Side-chain substitutions at a modelled interface between a nanobody and RecX

The starting design was a nanobody (VHH) that lay across helices and loops of the regulatory protein RecX from unclassified Acidobacteriota, using all three complementarity-determining regions (CDRs) and part of its framework. All structures and changes in binding were computed, and none was checked by experiment.

Target sequence: MNEIYGHALKLLSARDYTVAKLREKLEAKFGRVPDEVLDRLIRKRFLDDRRFAENYVDKRKNRGAVALREELLARGVEADLAGEILAGSGWPSLPDAVKAKMNDWNLRAPLQSRDAGRLFRALLRLGYDEDAIREEIERLEQ

Starting nanobody: EVQLVESGGGVVQPGGSLRLSCVASRITFSSNIMAWYRQTPGNQRDWLATIIGRSTTYYADSVKGRFTVSRDNAKNTVYLQMNSLRPEDTALYYCRDSGGDYWGQGTLVTVSS

Modelled complex:
Amino acid sequence: MNEIYGHALKLLSARDYTVAKLREKLEAKFGRVPDEVLDRLIRKRFLDDRRFAENYVDKRKNRGAVALREELLARGVEADLAGEILAGSGWPSLPDAVKAKMNDWNLRAPLQSRDAGRLFRALLRLGYDEDAIREEIERLEQ
Amino acid sequence: EVQLVESGGGVVQPGGSLRLSCVASRITFSSNIMAWYRQTPGNQRDWLATIIGRSTTYYADSVKGRFTVSRDNAKNTVYLQMNSLRPEDTALYYCRDSGGDYWGQGTLVTVSS
């Protein structure tokens, strides 16, 4: 009990964890971990899945909401909490994302076919709608 | 600039149902995150439901199983179907387009016997 709790505090001093991922880490070292260990960490605010998810998203907004959804789930954030946090984070509209990419890549309208294809794939990876992306890029090709 | 207009609020008895609509003038759907919130006087807005893309949905525990979020991209509209309404569901209901961080003006729902 105290040995497991002490190790958990050591891990948390180095980085943040979700409840699920800290349990996984502790179980890998100690075997079965009593629920009381995690419950105490939660009561003391050393574990907080909301804080984890908020901080994770805040640092990575350039990845897009769809990719971040999958990353949060993989890191043990519950699905409904992920949906809440993503909704509250404020995301670039499609036009703003296009403007940012064109600036980063030093692109000018009218776009050449290679650049239009590259931009399309980048925006699709960020999670924007395929039809919306196509419509926006067509305007940029004139 | 995106403009969001909620409608469908009204007065309903406990156990009743309402369907809220949120119509957007300029939303580009499916990559945008649309969400519903509600607010009672003196309190912060509470998150209720999120829809990402066409059909990926999430719900707050307080409404799970009673409320359903959906969208119709052809009409640029997001819906909130509210069933088994309770007096504590009385609030001003807002939709939000998290892409660009736009909010509607709200529609009032009153659940009273």
């Amino acid at each position: 009990m105290n040995e497991i709790y002490g190790h958990a505090l050591k891990l948390l001093s180095a980085r943040d964890y979700t409840v699920a991922k800290l349990r996984e880490k502790l179980e890998a070292k100690f075997g079965r971990v009593p629920d009381e260990v995690l419950d105490r960490l939660i009561r003391k605010r050393f574990l907080d899945d909301r804080r984890f998810a908020e901080n994770y998203v805040d640092k990575r907004k350039n990845r897009g909401a769809v990719a971040l959804r999958e990353e949060l789930l993989a890191r043990g954030v519950e699905a409904d909490l992920a949906g809440e946090i993503l909704a509250g984070s404020g995301w670039p509209s499609l036009p703003d994302a296009v403007k940012a990419k064109m600036n980063d890549w030093n692109l000018r309208a009218p776009l050449q076919s290679r650049d239009a294809g590259r931009l399309f794939r980048a925006l699709l990876r960020l999670g924007y709608d395929e039809d919306a992306i196509r419509e926006e890029i067509e305007r940029l090709e004139q | 600039e995106v403009q969001l207009v909620e409608s469908g609020g009204g007065v309903v008895q406990p156990g009743g149902s309402l369907r809220l609509s949120c119509v957007a003038s300029r939303i580009t759907f499916s990559s945008n995150i649309m969400a519903w919130y509600r607010q009672t006087p003196g309190n912060q807005r509470d998150w209720l439901a999120t829809i990402i893309g066409r059909s990926t949905t999430y719900y707050a525990d307080s409404v799970k199983g009673r409320f359903t979020v959906s969208r119709d991209n052809a009409k640029n509209t997001v819906y909130l179907q509210m069933n088994s309404l309770r007096p504590e569901d009385t609030a001003l209901y807002y939709c939000r387009d998290s892409g660009g961080d736009y909010w509607g003006q709200g529609t009032l729902v009153t659940v009273s016997s």

Residues were numbered sequentially along each chain, without an antibody scheme. Ile33 of CDR1 rested on target Ala65, Leu86, Ala87 and Trp91, while Tyr58 of CDR2 covered target Arg69, Ala79, Asp80 and Gly83. In CDR3, Arg96 and Ser98 hydrogen-bonded to the backbone of target Ala87, and Ser98 and Gly100 formed main-chain hydrogen bonds with target Trp91. Each mutant was built from and compared with the best design so far, termed the reference.

The first mutant changed phenylalanine 29 to serine, serine 31 to glycine and glycine 99 to serine. It came out far behind in the prediction. The original residues had only grazed target loops 91–93 and 127–129, and the mutant could not be placed reliably, so contacts left the loss unexplained.

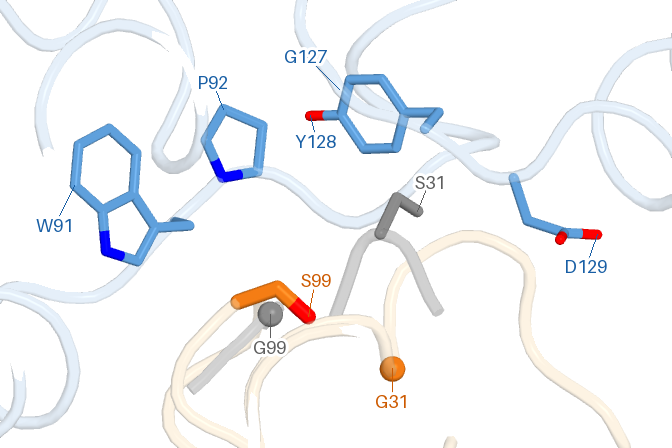
Serine 31 to glycine and glycine 99 to serine, overlaid on the earlier pose near target Trp91 and Tyr128, with old side chains gray, new ones orange and target residues blue. Throughout, dashed lines are the polar contacts of just the one model drawn; the discussion ignores those that don't recur across predictions.

With serine 30 to alanine, isoleucine 33 to arginine and tyrosine 58 to leucine, predicted affinity fell sharply. No dependable pose emerged. Ser30 had lacked a steady partner, so disturbed packing at Ile33 and Tyr58 seemed the likelier cause.

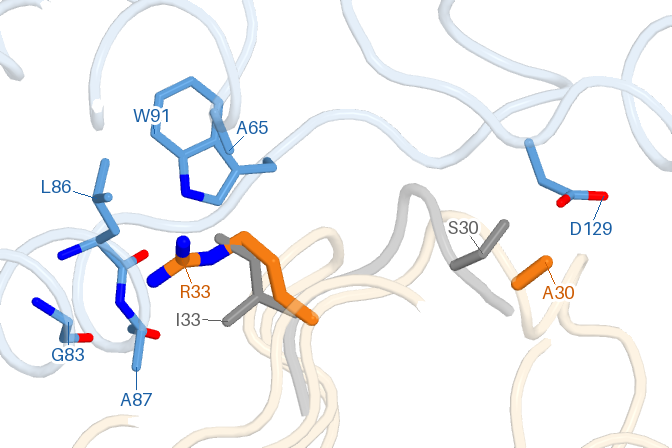
Isoleucine 33 to arginine and serine 30 to alanine, overlaid on the earlier pose with target Leu86, Trp91 and Asp129.

A mutant combining serine 31 to arginine, threonine 50 to valine and tyrosine 58 to valine was predicted to bind far more weakly. Its placement was uncertain, but the valines removed both the hydroxyl that had bonded to the backbone of target Gly83 and the ring beside target Arg69, either of which may have mattered.

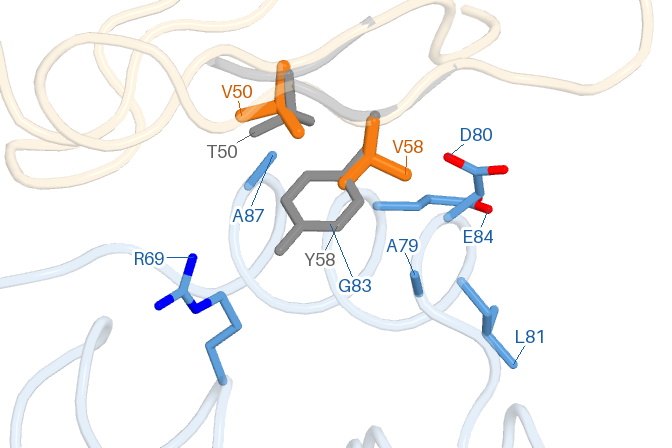
Tyrosine 58 to valine and threonine 50 to valine, overlaid on the earlier pose near target Arg69 and Gly83.

Changing isoleucine 52 to tyrosine, tyrosine 58 to asparagine and arginine 96 to serine also lowered predicted affinity greatly. The complex was poorly defined. The shorter residues perhaps could not replace the packing of Tyr58 or the reach of Arg96 to target Ala87.

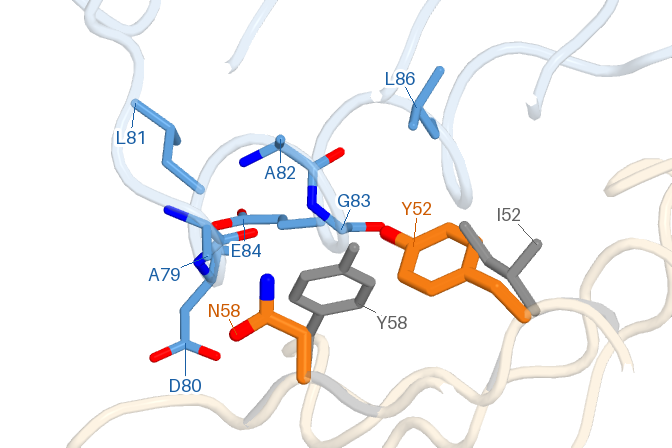
Tyrosine 58 to asparagine and isoleucine 52 to tyrosine, overlaid on the earlier pose near target Asp80 and Leu86.

Serine 31 to phenylalanine, tyrosine 58 to phenylalanine and glycine 99 to serine together came out far behind in the prediction. No trustworthy pose was found. Keeping a ring at the position facing target Arg69 was therefore insufficient here, although the missing hydroxyl could not be separated from the added bulk elsewhere.

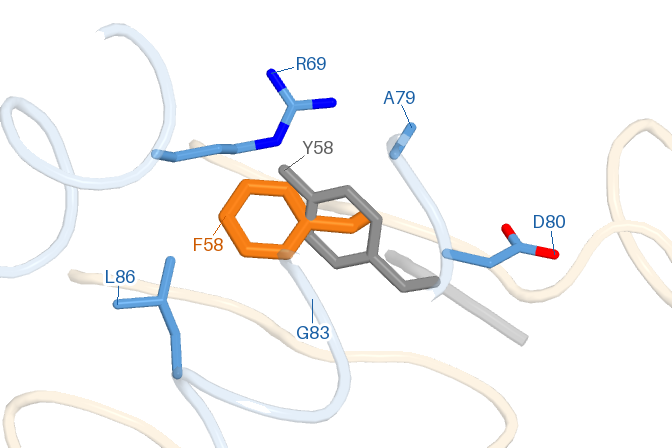
Tyrosine 58 to phenylalanine beside target Arg69, Asp80 and Gly83.

The next mutant carried phenylalanine 29 to serine, serine 31 to glycine and isoleucine 33 to leucine. Predicted affinity rose, and it became the reference. Ser29 and Gly31 brushed target Tyr128 and nearby residues, Leu33 packed only against target Ala87, and Thr50 and Ser98 lost some packing, so contacts did not explain the gain. Since the first mutant shared the substitutions at 29 and 31, the difference between them lay in introducing Leu33, retaining Gly99, or both.

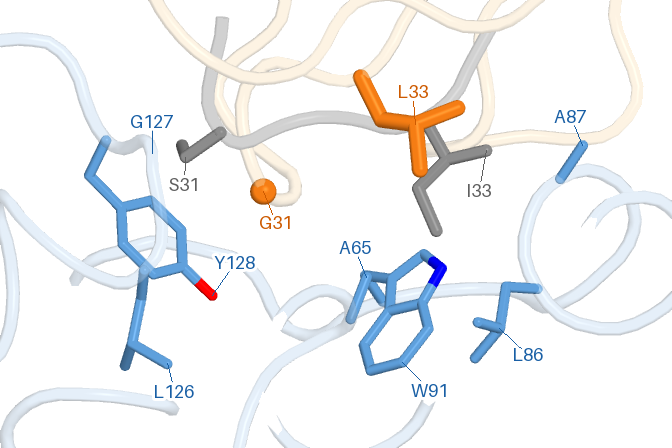
Isoleucine 33 to leucine and serine 31 to glycine near target Ala87, Trp91 and Gly127.

On this background, serine 29 to glutamate, isoleucine 52 to valine and serine 98 to tyrosine sent predicted affinity steeply down. The pose was unresolved. Valine may have shortened the contact with target Val66, and tyrosine may have crowded target residues 87–91, which Ser98 had skimmed.

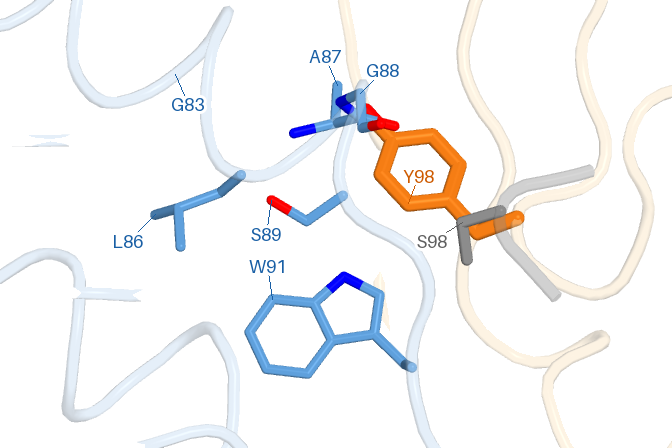
Serine 98 to tyrosine, overlaid on the earlier pose near target Ala87 and Trp91.

With glycine 31 to proline, glycine 53 to serine and tyrosine 59 to asparagine, the nanobody was predicted to bind more weakly. Ser53 gained packing against target Gly127, as did Leu33 against target Trp91, while position 59 still grazed target Asp80. Pro31, however, lost touch with target residues 126–128, possibly because its ring constrained CDR1.

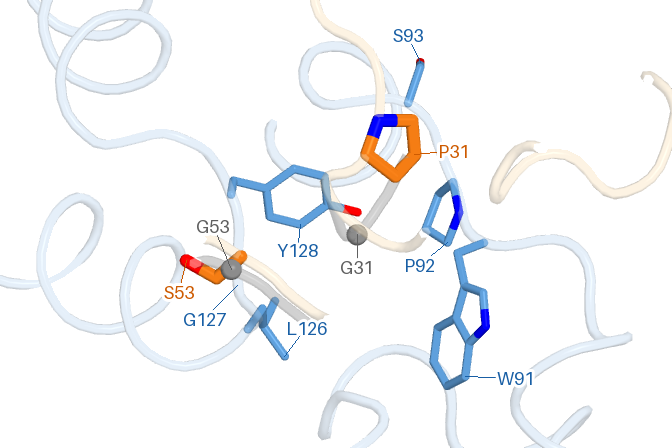
Glycine 31 to proline and glycine 53 to serine near target Leu126, Gly127 and Tyr128.

Substituting serine 29 to threonine, glycine 31 to asparagine and leucine 33 to phenylalanine left the mutant far behind in the prediction. It lacked a reliable pose. All three residues had grown, which may have hindered their approach to target Ala87 and Tyr128.

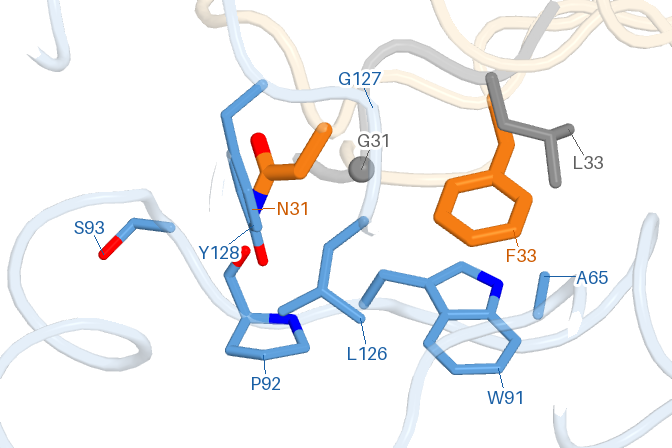
Leucine 33 to phenylalanine and glycine 31 to asparagine, overlaid on the earlier pose near target Trp91 and Tyr128.

Asparagine 32 to tryptophan, leucine 33 to isoleucine and serine 98 to tryptophan produced another large fall in predicted affinity. No convincing arrangement was found. Crowding was plausible, as bulky rings replaced small polar groups near target Gly127 and Gly90.

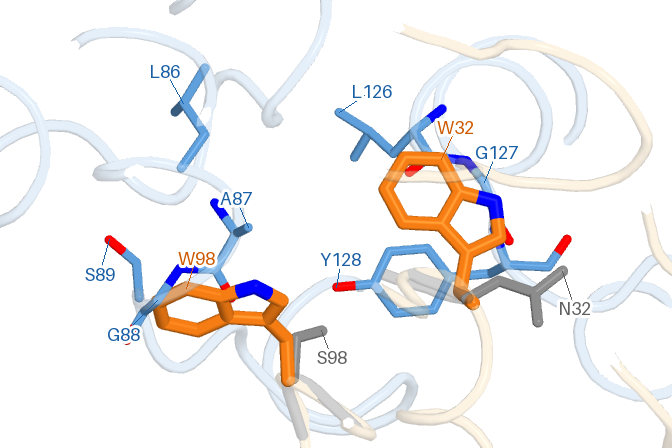
Serine 98 to tryptophan and asparagine 32 to tryptophan, overlaid on the earlier pose near target Ala87 and Gly127.

The mutant bearing tyrosine 58 to phenylalanine, arginine 96 to tyrosine and serine 98 to asparagine was predicted to bind much more weakly. It altered the ring against target Arg69 and two light contacts along target residues 87–91, but without a secure pose the cause remained open.

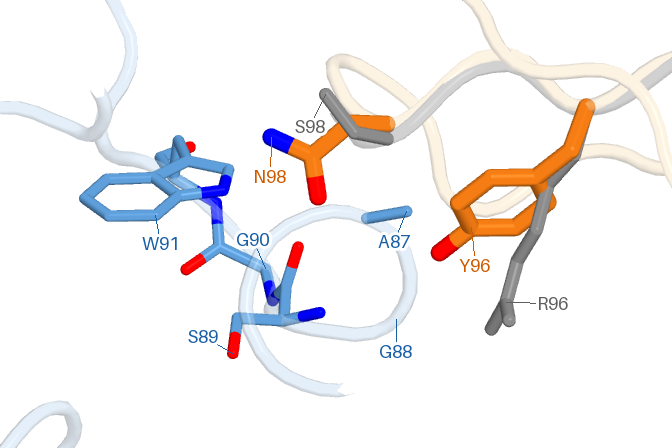
Serine 98 to asparagine and arginine 96 to tyrosine, overlaid on the earlier pose near target Gly88 and Trp91.

Asparagine 32 to tryptophan, leucine 33 to arginine and tyrosine 58 to tryptophan came out about level in the prediction, and the reference was kept. In a shifted pose, Trp32 met target Leu94, and position 33 traded target Ala87 for Trp91. Trp58 retained target Arg69 and added Ala65, Val66 and Leu86. Its broader ring may have offset costs elsewhere, since Trp32 and Arg33 had each appeared in a much poorer mutant.

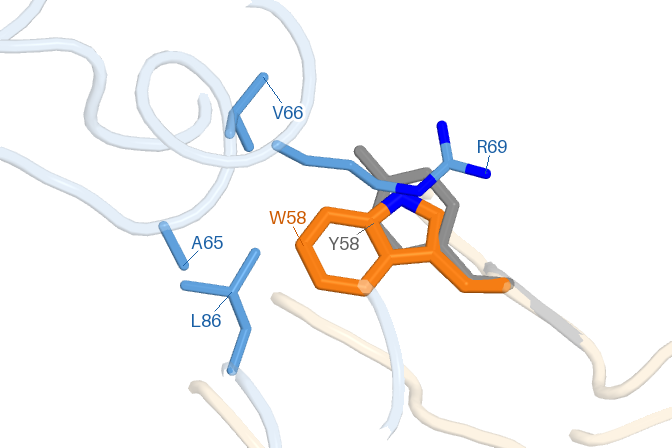
Tyrosine 58 to tryptophan near target Ala65, Val66, Arg69 and Leu86, with the old binder overlaid on the new pose.

Threonine 28 to phenylalanine, threonine 56 to valine and aspartate 101 to glutamine came out ahead in the prediction, and all three were carried forward. Whereas Thr28 had lacked a steady contact, Phe28 lay against target Leu94 and Pro95. Val56 packed against target Arg69, Gln101 grazed target Gly90, and Asn32 gained a main-chain hydrogen bond with target Gly127. Added nonpolar packing plausibly helped, though no substitution was isolated.

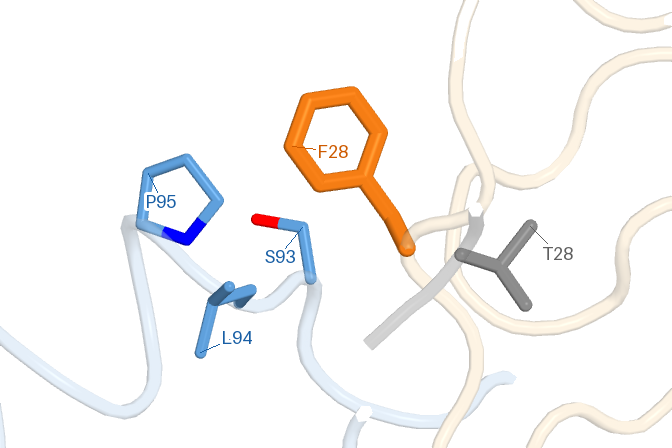
Threonine 28 to phenylalanine near target Leu94 and Pro95, with the old binder overlaid on the new pose.

After valine 56 to arginine, tyrosine 59 to arginine and glycine 99 to histidine, predicted affinity fell heavily. His99 engaged target residues 91–93, but the pose shifted and Phe28 lost its packing. Hydrogen bonds from position 59 to target Asp80 and from Ser30 to target Ala65 also disappeared. Position 56 moved from target Arg69 to Val66, perhaps through repulsion between the arginines.

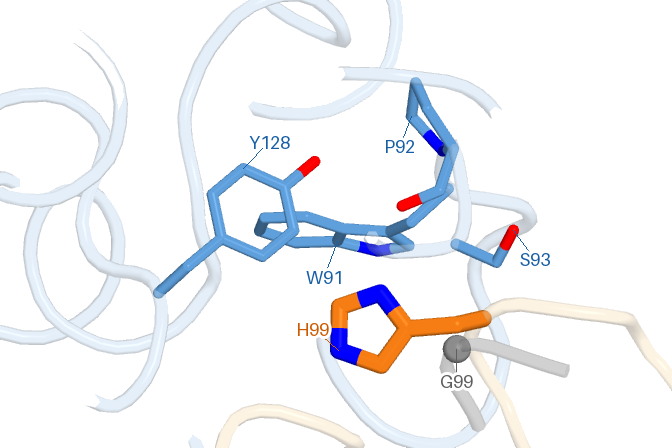
Glycine 99 to histidine beside target Trp91, Pro92 and Ser93.

A mutant with glycine 31 to serine, tyrosine 59 to phenylalanine and glycine 99 to lysine was predicted to bind more tightly and became the reference. The new residues touched the target only lightly. As the pose shifted, positions 30, 31 and 59 lost their earlier hydrogen bonds, and Phe28 lost its packing. In exchange, Ser30 formed a main-chain hydrogen bond with target Leu94, while Asn32 packed against target Trp91 and bonded to the backbone of target Leu126. The gain may thus have come from reseating CDR1.

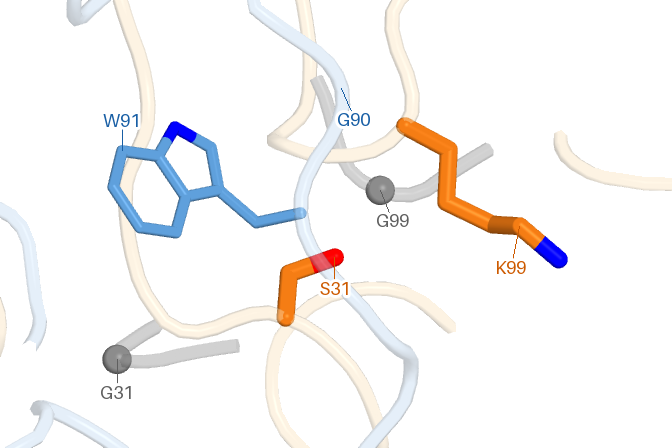
Glycine 31 to serine and glycine 99 to lysine near target Gly90 and Trp91, with the old binder overlaid on the new pose.

This mutant was the best overall, far ahead of the start in the prediction and with a confidently modelled interface. It carried Phe28, Ser29, Leu33, Val56, Phe59, Lys99 and Gln101, with position 31 restored to serine.

Final sequence: EVQLVESGGGVVQPGGSLRLSCVASRIFSSSNLMAWYRQTPGNQRDWLATIIGRSVTYFADSVKGRFTVSRDNAKNTVYLQMNSLRPEDTALYYCRDSKGQYWGQGTLVTVSS

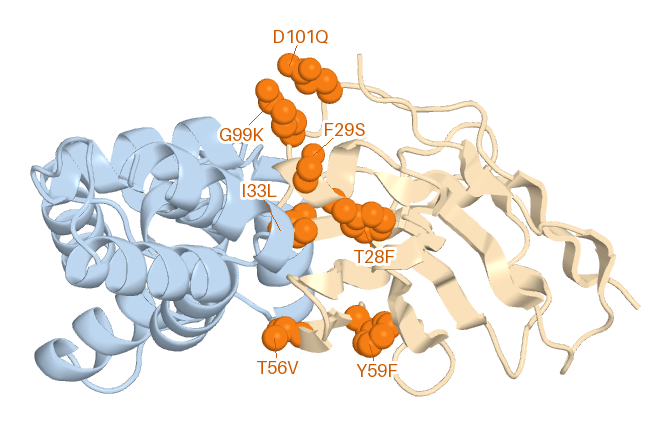
The final complex, with the target pale blue, the binder pale orange and side chains differing from the start as orange spheres.

Overall, the predictions favored a binder gathered around target Trp91, with Asn32, Leu33 and Ser98 against it and hydrogen bonds from Ser30, Asn32 and Ser98 to the target backbone. This suggested compact polar residues at 30, 32 and 98 and leucine at 33. Along the target helices, the favored design kept aromatic Trp47 over Asp80, Gly83, Glu84 and Ala87, aliphatic Ile52 on Ala65 and Val66, and Tyr58 on Arg69, where tryptophan was tolerated in one combination. The predictions argued against enlarging Ser98, replacing Arg96 or Ile52, putting anything smaller than tyrosine at 58, or combining arginines at 56 and 59 with His99, although each warning rested on mutants carrying several substitutions.